Client: The target is isoform 2 of Arabidopsis Dirigent protein 17: MVAVVDDILTVGPEITSEEVGRAQGIFASADQNNFGLLMAFNFVFTKGEFSGSTVSMYGRNPIFSKVREMPIIGGTGAFRFGRGYAQAKTFTFNTTSGNAVVKYNVYIWH

The starting design is an 80-residue minibinder: MELYKIFRPNDEGSDARKVTLAVYIDEDGKRHPLGLVEVPDGYDLNDDDDREAVEEKARKQYGIDDEDDEIELLPPAQFQ

Folding the sequences together gives this model.
């Protein structure tokens, strides 16, 4: 299974919160036990302080963990030569609508 | 920094990315994770027929042929 992602990034969990960019990338299930995804995401900043910059994340997403940690392998613009990690937590998921909000805590040294 | 990634598959102007659910198999009151299943375009998870179709899709995808094996489709903790 391979999926393409192009989701809005905001400063807060509400859809009305200030947009700062988009998360764009892919994930694939390459694990026969189905416990991890291969993920390649770019956080593309289009508004605010970091507009025009990107952060690139590539790693294994342990999909059944509450906290999912993935390395940051680089960035562009304000994040040139950046390194670090991101931690993902599902903030909300509505089973009726399919709507989801994922909180990312991004720690980047550059 | 803190960022929120928002996925709203049914909103006007939203991405075309499909809704994905985590598939579990239930054994003696315990859940065992199997993976992900995509909900086909236009399906309503509140509609019993549509939900059954997604369940059958998950059974086929993970080779669950035994009718006594119960599966669950839950919010994915791993939304990406």
């Amino acid at each position: 299974m391979v999926a393409v992602v192009d989701d809005i990034l905001t400063v807060g969990p509400e859809i009305t919160s200030e947009e700062v960019g988009r998360a764009q990338g892919i994930f694939a299930s390459a694990d026969q036990n189905n416990f991890g995804l291969l993920m390649a995401f770019n956080f593309v900043f289009t508004k605010g302080e970091f507009s025009g910059s990107t952060v690139s994340m590539y790693g294994r997403n342990p999909i059944f963990s509450k906290v999912r940690e993935m390395p940051i392998i680089g960035g562009t613009g304000a994040f040139r030569f950046g390194r670090g990690y991101a931690q993902a937590k599902t903030f909300t998921f509505n089973t009726t609508s399919g709507n989801a909000v994922v909180k990312y805590n991004v720690y980047i040294w550059h | 920094m803190e960022l929120y990634k928002i996925f709203r598959p049914n909103d006007e102007g939203s991405d075309a990315r499909k809704v994905t659910l985590a598939v579990y198999i239930d054994e003696d009151g315990k859940r065992h994770p199997l993976g992900l299943v995509e909900v086909p375009d236009g399906y309503d998870l509140n509609d019993d027929d549509d939900r059954e179709a997604v369940e059958e899709k998950a059974r086929k995808q993970y080779g669950i042929d035994d009718e006594d094996d119960e599966i669950e489709l839950l919010p994915p903790a791993q939304f990406q």

How does it sit?

Consultant: Every structure and binding outcome here is computed, and none has been measured. The binder's first strand makes backbone hydrogen bonds with target Ile8 and Thr10 on one side and the stretch from Ala100 to Val106 on the other. Binder Met1 and Leu3 cover a hydrophobic patch around target Phe45, while binder Glu2 and Lys5 form salt bridges. The binder's tail reaches target Phe93, Met39 and Phe41.

Client: What happens to the binder with Tyr4His, Leu74Tyr and Phe79Lys?

Consultant: Tyr4 lies against target Pro13, Phe91 and Val101, Phe79 meets target Phe93 and Ala100, and Leu74 has no lasting contact. Predicted binding is weaker, so the start remains the current lead. No reliable pose emerges, leaving lost aromatic packing as only a possible cause.

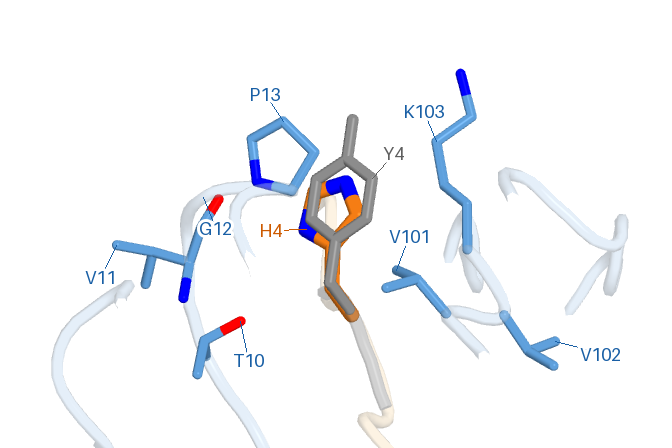
Tyr4His near target Thr10, Pro13 and Val101, with the old side chain gray, the new one orange and target residues blue. In every panel, a dashed line is a polar contact in that particular model; some don't hold up in repeat predictions, and the text doesn't count them.

Client: And Lys5Met with Ile6Phe?

Consultant: Lys5 pairs with target Asp7 and rests against Phe41 and Tyr104, while Ile6 touches target Ile8, Thr10 and Ile15. The predicted effect is negative. This mutant cannot be placed with confidence, but methionine cannot form the salt bridge, and phenylalanine may crowd the strand.

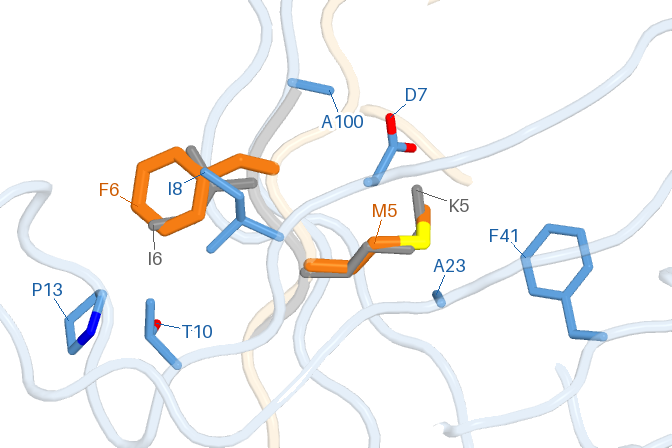
Lys5Met and Ile6Phe near target Asp7, Ile8 and Phe41.

Client: What about Thr20Ala and His32Lys?

Consultant: Neither original residue touches the target consistently. Predicted affinity rises sharply, and this mutant becomes the current lead. Ala20 makes no lasting contact, and Lys32 only grazes target Gln32, Asn33 and Phe35. However, the binder shifts, giving up contacts with target Ile63 and Phe64 as its Val19 reaches target Ala3 and Phe27 and its Leu21 reaches target Phe35. That new hydrophobic seating may explain the gain.

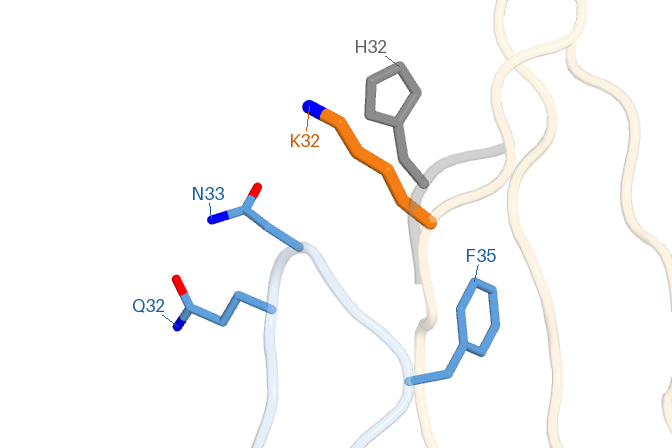
His32Lys near target Gln32, Asn33 and Phe35, with the old binder overlaid on the new pose.

Client: How do Ala16Gly and Ile71Val fare?

Consultant: Ala16, in a loop, brushes target Val4, and Ile71, in the fourth strand, has no regular partner. The modelled interaction gets stronger, so both edits are kept. Neither new residue holds a target contact, so the cause is unclear, though binder Pro76 now meets target Phe27 and binder Gln78 gains a backbone hydrogen bond to target Thr90.

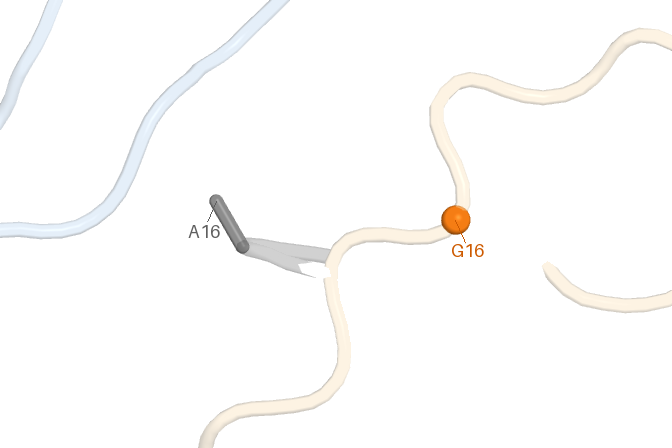
Ala16Gly, with the old binder overlaid on the new pose and no target residue close enough to draw.

Client: What of Leu3Glu, Arg17Tyr and Lys32Ile?

Consultant: Leu3 sits on target Leu9 and Phe45, Arg17 bridges to target Asp7 and leans on Val5 and Phe27, and Lys32 touches target Asn33. The combination is predicted to be very damaging. The pose moves, Glu3 hydrogen-bonds to target Asn105 and Tyr107, Tyr17 disengages, and Ile32 makes only glancing contact. A carboxylate probably suits the hydrophobic patch poorly, and the lost salt bridge may add to the cost.

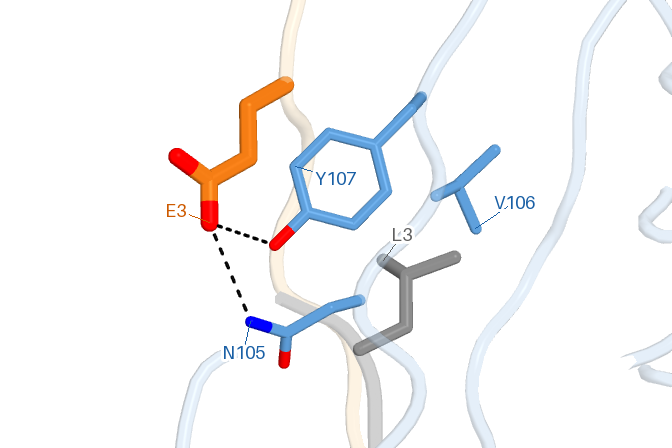
Leu3Glu near target Asn105, Val106 and Tyr107, with the old binder overlaid on the new pose.

Client: And Phe7Tyr with Lys32Gly?

Consultant: Phe7 lies against target Asp7 and pairs its backbone with target Ala100, while Lys32 meets target Asn33. Predicted binding is about the same, and the current lead stays. Tyr7 preserves those contacts and Gly32 skims target Phe35, suggesting that the lysine side chain matters little.

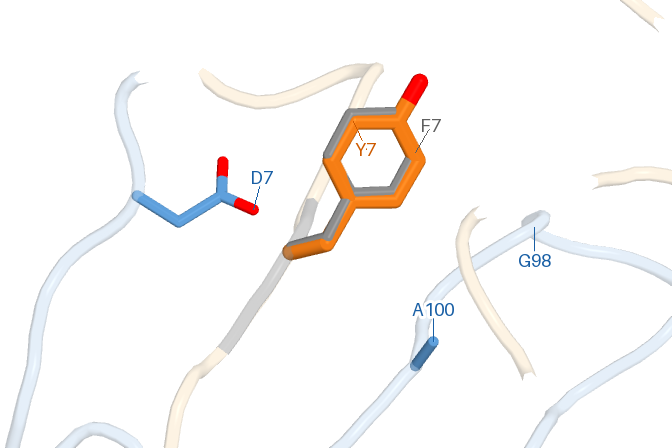
Phe7Tyr near target Asp7, Gly98 and Ala100.

Client: What do Leu3Lys and Arg17Leu do?

Consultant: Leu3 covers target Leu9 and Phe45, and Arg17 pairs with target Asp7. Predicted affinity falls steeply. Lys3 stays on the patch, while Leu17 touches only target Met1. Putting a charge among nonpolar groups and removing a salt bridge could both contribute.

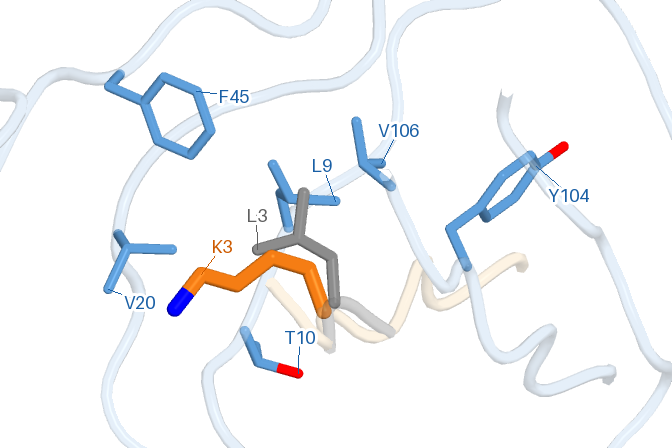
Leu3Lys near target Leu9, Val20 and Phe45.

Client: How about Leu3Trp with Phe7Ala?

Consultant: Leu3 occupies that same patch, and Phe7 rests on target Asp7. The modelled interaction gets much weaker. Trp3 contacts target Phe45, Phe50 and Val106 but misses Leu9, binder Met1 leaves target Phe45, and Ala7 retains only backbone pairing. Tryptophan may be too bulky and alanine too small.

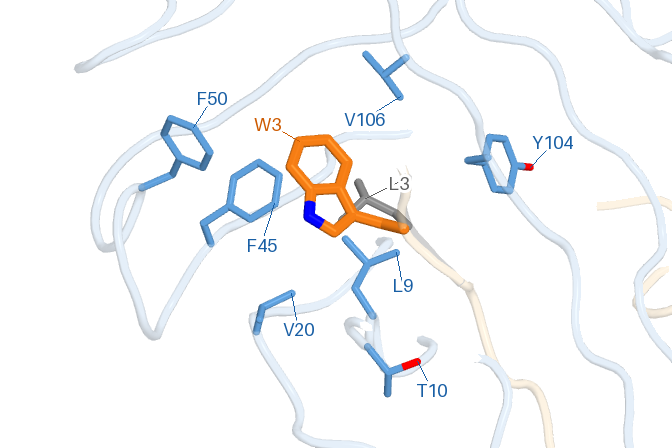
Leu3Trp near target Leu9, Phe45 and Phe50.

Client: And Leu3Val with Leu36Tyr?

Consultant: Leu3 touches target Leu9 and Phe45, and Leu36, in the third strand, touches target Met1 and Phe27. The predicted effect is strongly negative. There is no dependable pose to explain it, although valine's shorter reach or tyrosine's bulk could spoil the fit.

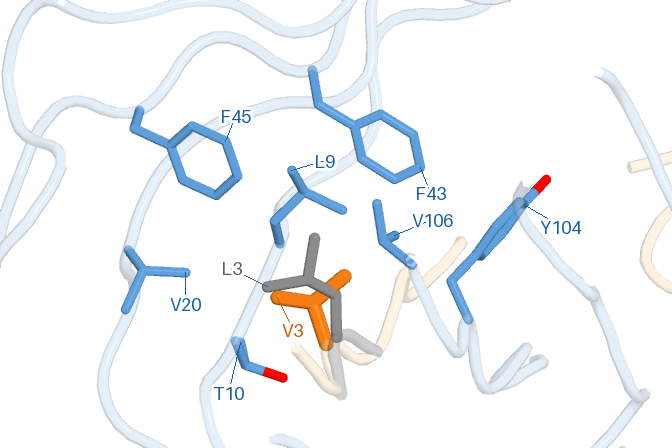
Leu3Val near target Leu9, Phe43 and Phe45.

Client: What follows from Phe7Ile and Arg17Asn?

Consultant: Both original residues engage target Asp7, through packing and a salt bridge respectively. Predicted binding is weaker. Ile7 sits against target Ala100, and Asn17 touches target Ala3 while keeping a hydrogen bond to Val4. Both leave target Asp7, and binder Lys5 loses its salt bridge there too, which plausibly accounts for the decline.

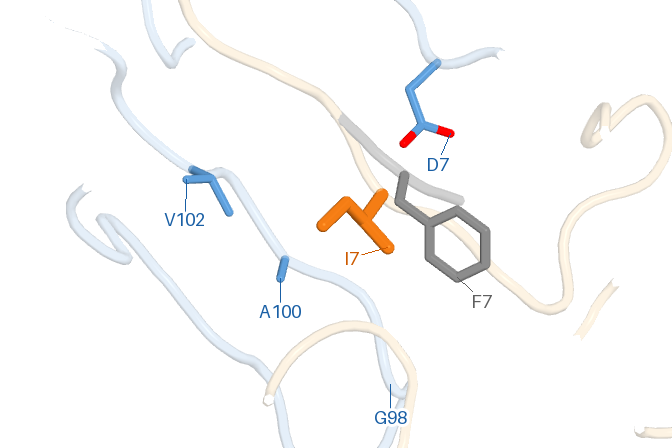
Phe7Ile near target Asp7, Ala100 and Val102.

Client: What about Glu2Arg and Leu36Arg?

Consultant: Glu2 forms a salt bridge with target Lys103, and Leu36 lies on target Met1 and Phe27. Predicted affinity falls a long way. Arg2 now puts a positive charge beside that lysine, and Arg36 scarcely reaches target Ala3. Repulsion and lost hydrophobic contact are both likely causes.

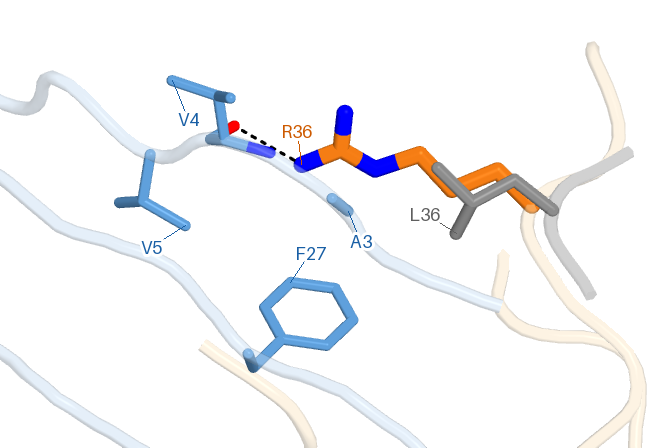
Leu36Arg near target Ala3 and Phe27, with the old binder overlaid on the new pose.

Client: And Leu36Asp with Ala77Asp?

Consultant: Leu36 covers target Met1 and Phe27, while Ala77 lightly touches target Ala100 and Val102. This mutant is predicted to be highly damaging. Asp36 hydrogen-bonds to target Ser29, Asp77 stays marginal, and binder Val19 leaves target Phe27. The polar bond seems a poor substitute for nonpolar packing.

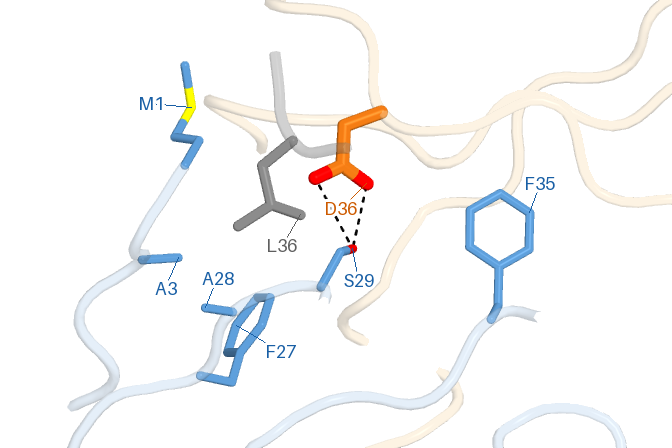
Leu36Asp near target Met1, Phe27 and Ser29.

Client: How do Ala77Tyr and Gln78Met compare?

Consultant: Ala77 grazes target Ala100 and Val102, and Gln78 meets target Phe93 and Thr90. The pair is predicted to be tolerated, with no clear change, and is not kept. Tyr77 gains target Phe93, Thr95 and Gly98, but Met78 merely brushes target Ile63, so gains and losses may cancel.

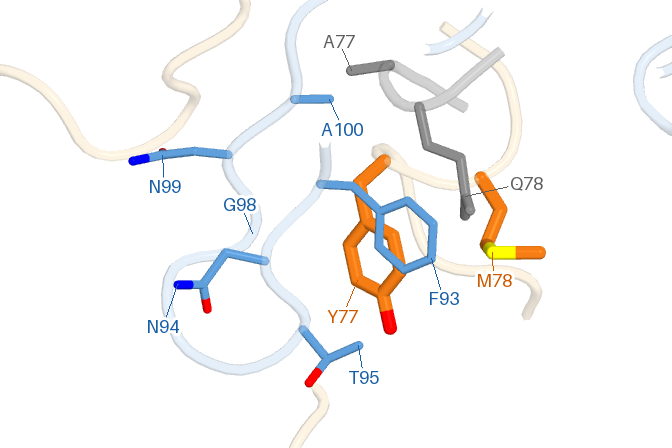
Ala77Tyr and Gln78Met near target Phe93, Thr95 and Gly98.

Client: What of Pro76Met and Gln80Asn?

Consultant: Pro76 touches target Phe27, and Gln80 lies against target Phe27, Met39 and Phe41, with a backbone hydrogen bond to Tyr104. The predicted effect is positive, making this the current lead. Asn80 preserves those contacts, while Met76 extends to target Leu37 and Ile63 as well. Fuller hydrophobic coverage is a plausible reason, though neither edit appears alone.

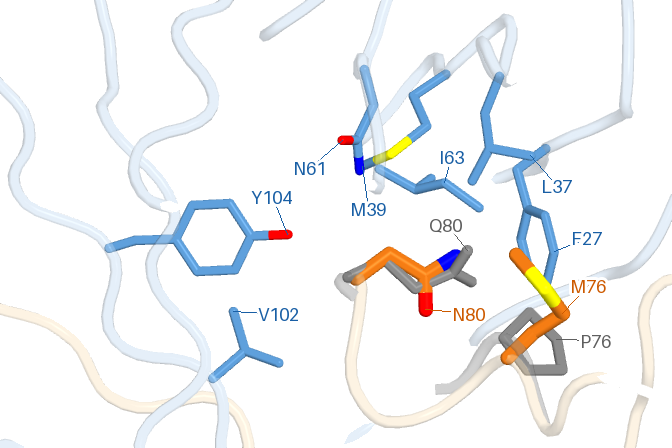
Gln80Asn and Pro76Met near target Phe27, Leu37, Met39 and Ile63.

Client: And Met1Arg with Gln61Lys?

Consultant: Binder Met1 nestles against target Phe45 and Phe79, while Gln61, in the helix, just reaches the target's own Met1. Predicted binding is much weaker. Arg1 keeps its backbone pairing but trades those rings for target Phe50, and Lys61 remains peripheral. Losing methionine's fit against the rings is the likelier cause.

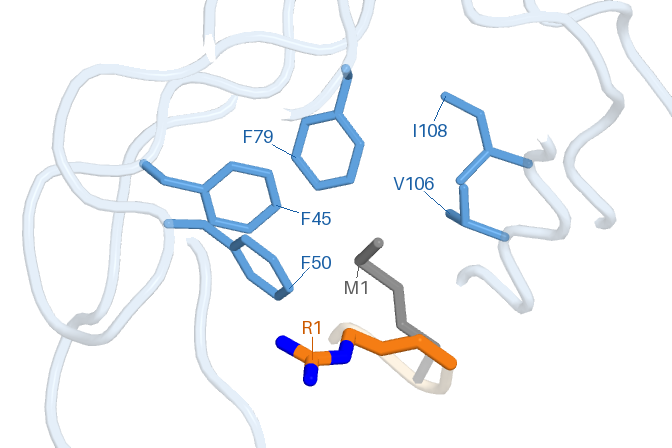
Met1Arg near target Phe45, Phe50 and Phe79.

Client: What happens with Arg8Glu and Pro33Leu?

Consultant: Arg8 touches target Ile15 and Asn99, and Pro33 lines the target loop from Gln32 to Phe35. The modelled interaction weakens greatly. Glu8 keeps the same neighbours, but Leu33 moves to target Gly36, Ile63 and Phe64. Losing the earlier loop contacts may be costly, as may the charge reversal.

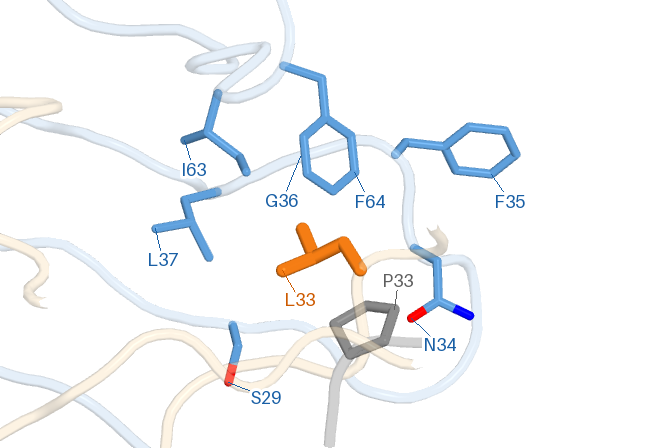
Pro33Leu near target Phe35, Gly36, Ile63 and Phe64.

Client: How about Asp15Arg, Val23Arg and Pro33Ser?

Consultant: Asp15 pairs with target Arg22 but sits near the like-charged Asp6. Val23 touches target Phe35, and Pro33 lines the same loop. These edits are predicted to be advantageous and join the current lead. Arg15 bridges to target Asp6, although it now faces a like charge in Arg22, and Arg23 still meets target Phe35. Ser33 hydrogen-bonds to target Ser29 and pairs its backbone with target Gln32. Those bonds may help, but the credit cannot be divided.

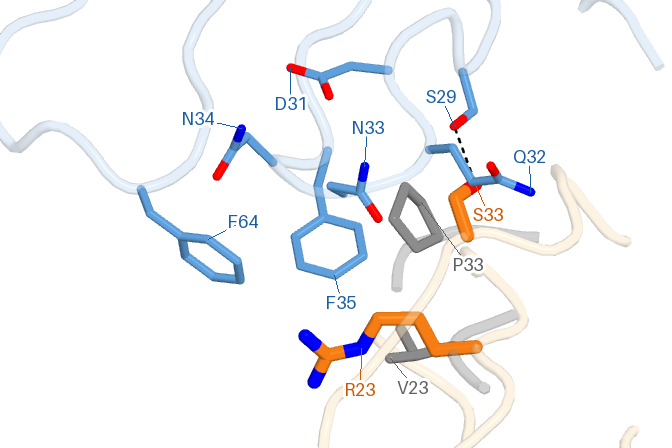
Pro33Ser and Val23Arg near target Ser29, Gln32 and Phe35.

Client: And Lys5Gly with Ser33Val?

Consultant: Lys5 bridges to target Asp7 and runs alongside Leu9, Ala23, Phe41 and Tyr104, while Ser33 bonds to target Ser29 and Gln32. Predicted affinity drops sharply. Gly5 keeps only backbone pairing, and Val33 moves to target Phe64. Both edits probably remove useful anchors.

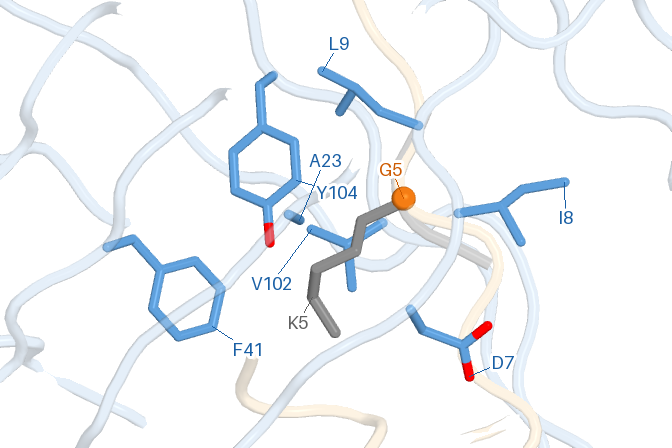
Lys5Gly near target Asp7, Phe41 and Tyr104.

Client: What do Leu74Ile and Phe79Tyr do?

Consultant: Leu74 rests on target Phe64, while Phe79 touches target Ile63 and makes backbone hydrogen bonds to Asn61 and Arg68. Predicted binding is essentially unchanged, so the current lead stands. These contacts all persist, and Tyr79 adds target Phe64, suggesting that both sites accept similar side chains.

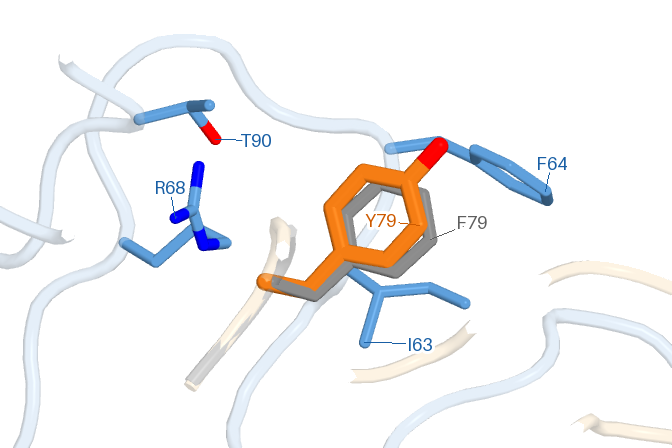
Phe79Tyr near target Ile63, Phe64 and Arg68.

Client: Which design is best overall?

Consultant: The one carrying Asp15Arg, Ala16Gly, Thr20Ala, Val23Arg, His32Lys, Pro33Ser, Ile71Val, Pro76Met and Gln80Asn. Its predicted binding is far stronger than the start's, and its interface is modelled with confidence. Its sequence is: MELYKIFRPNDEGSRGRKVALARYIDEDGKRKSLGLVEVPDGYDLNDDDDREAVEEKARKQYGIDDEDDEVELLPMAQFN

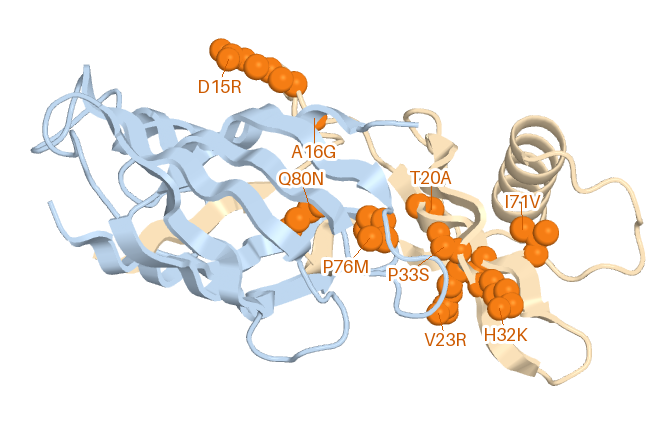
The final complex, with the target pale blue, the binder pale orange and side chains that differ from the start as orange spheres.

Client: So what does this target want from a binder?

Consultant: Because the edits come in groups, preferences at single positions are inferences. The predictions favor a first strand paired with the target on both sides, with binder Met1 and Leu3 giving medium-sized hydrophobic cover around target Phe45, and binder Tyr4 and Ile6 lying against target Val101. They favor an aromatic ring at binder position 7 and complementary charges: Glu2 for target Lys103, and Lys5 and Arg17 for target Asp7.

Elsewhere, they favor nonpolar binder Val19, Leu36 and Met76 around target Phe27, and a small polar residue at binder position 33 beside target Ser29. Binder positions 32, 77 and 78 look more forgiving. The predictions argue against charges at binder positions 1, 3 and 36, resizing Leu3, leucine or valine at position 33, and giving up the salt bridges to target Asp7 and Lys103.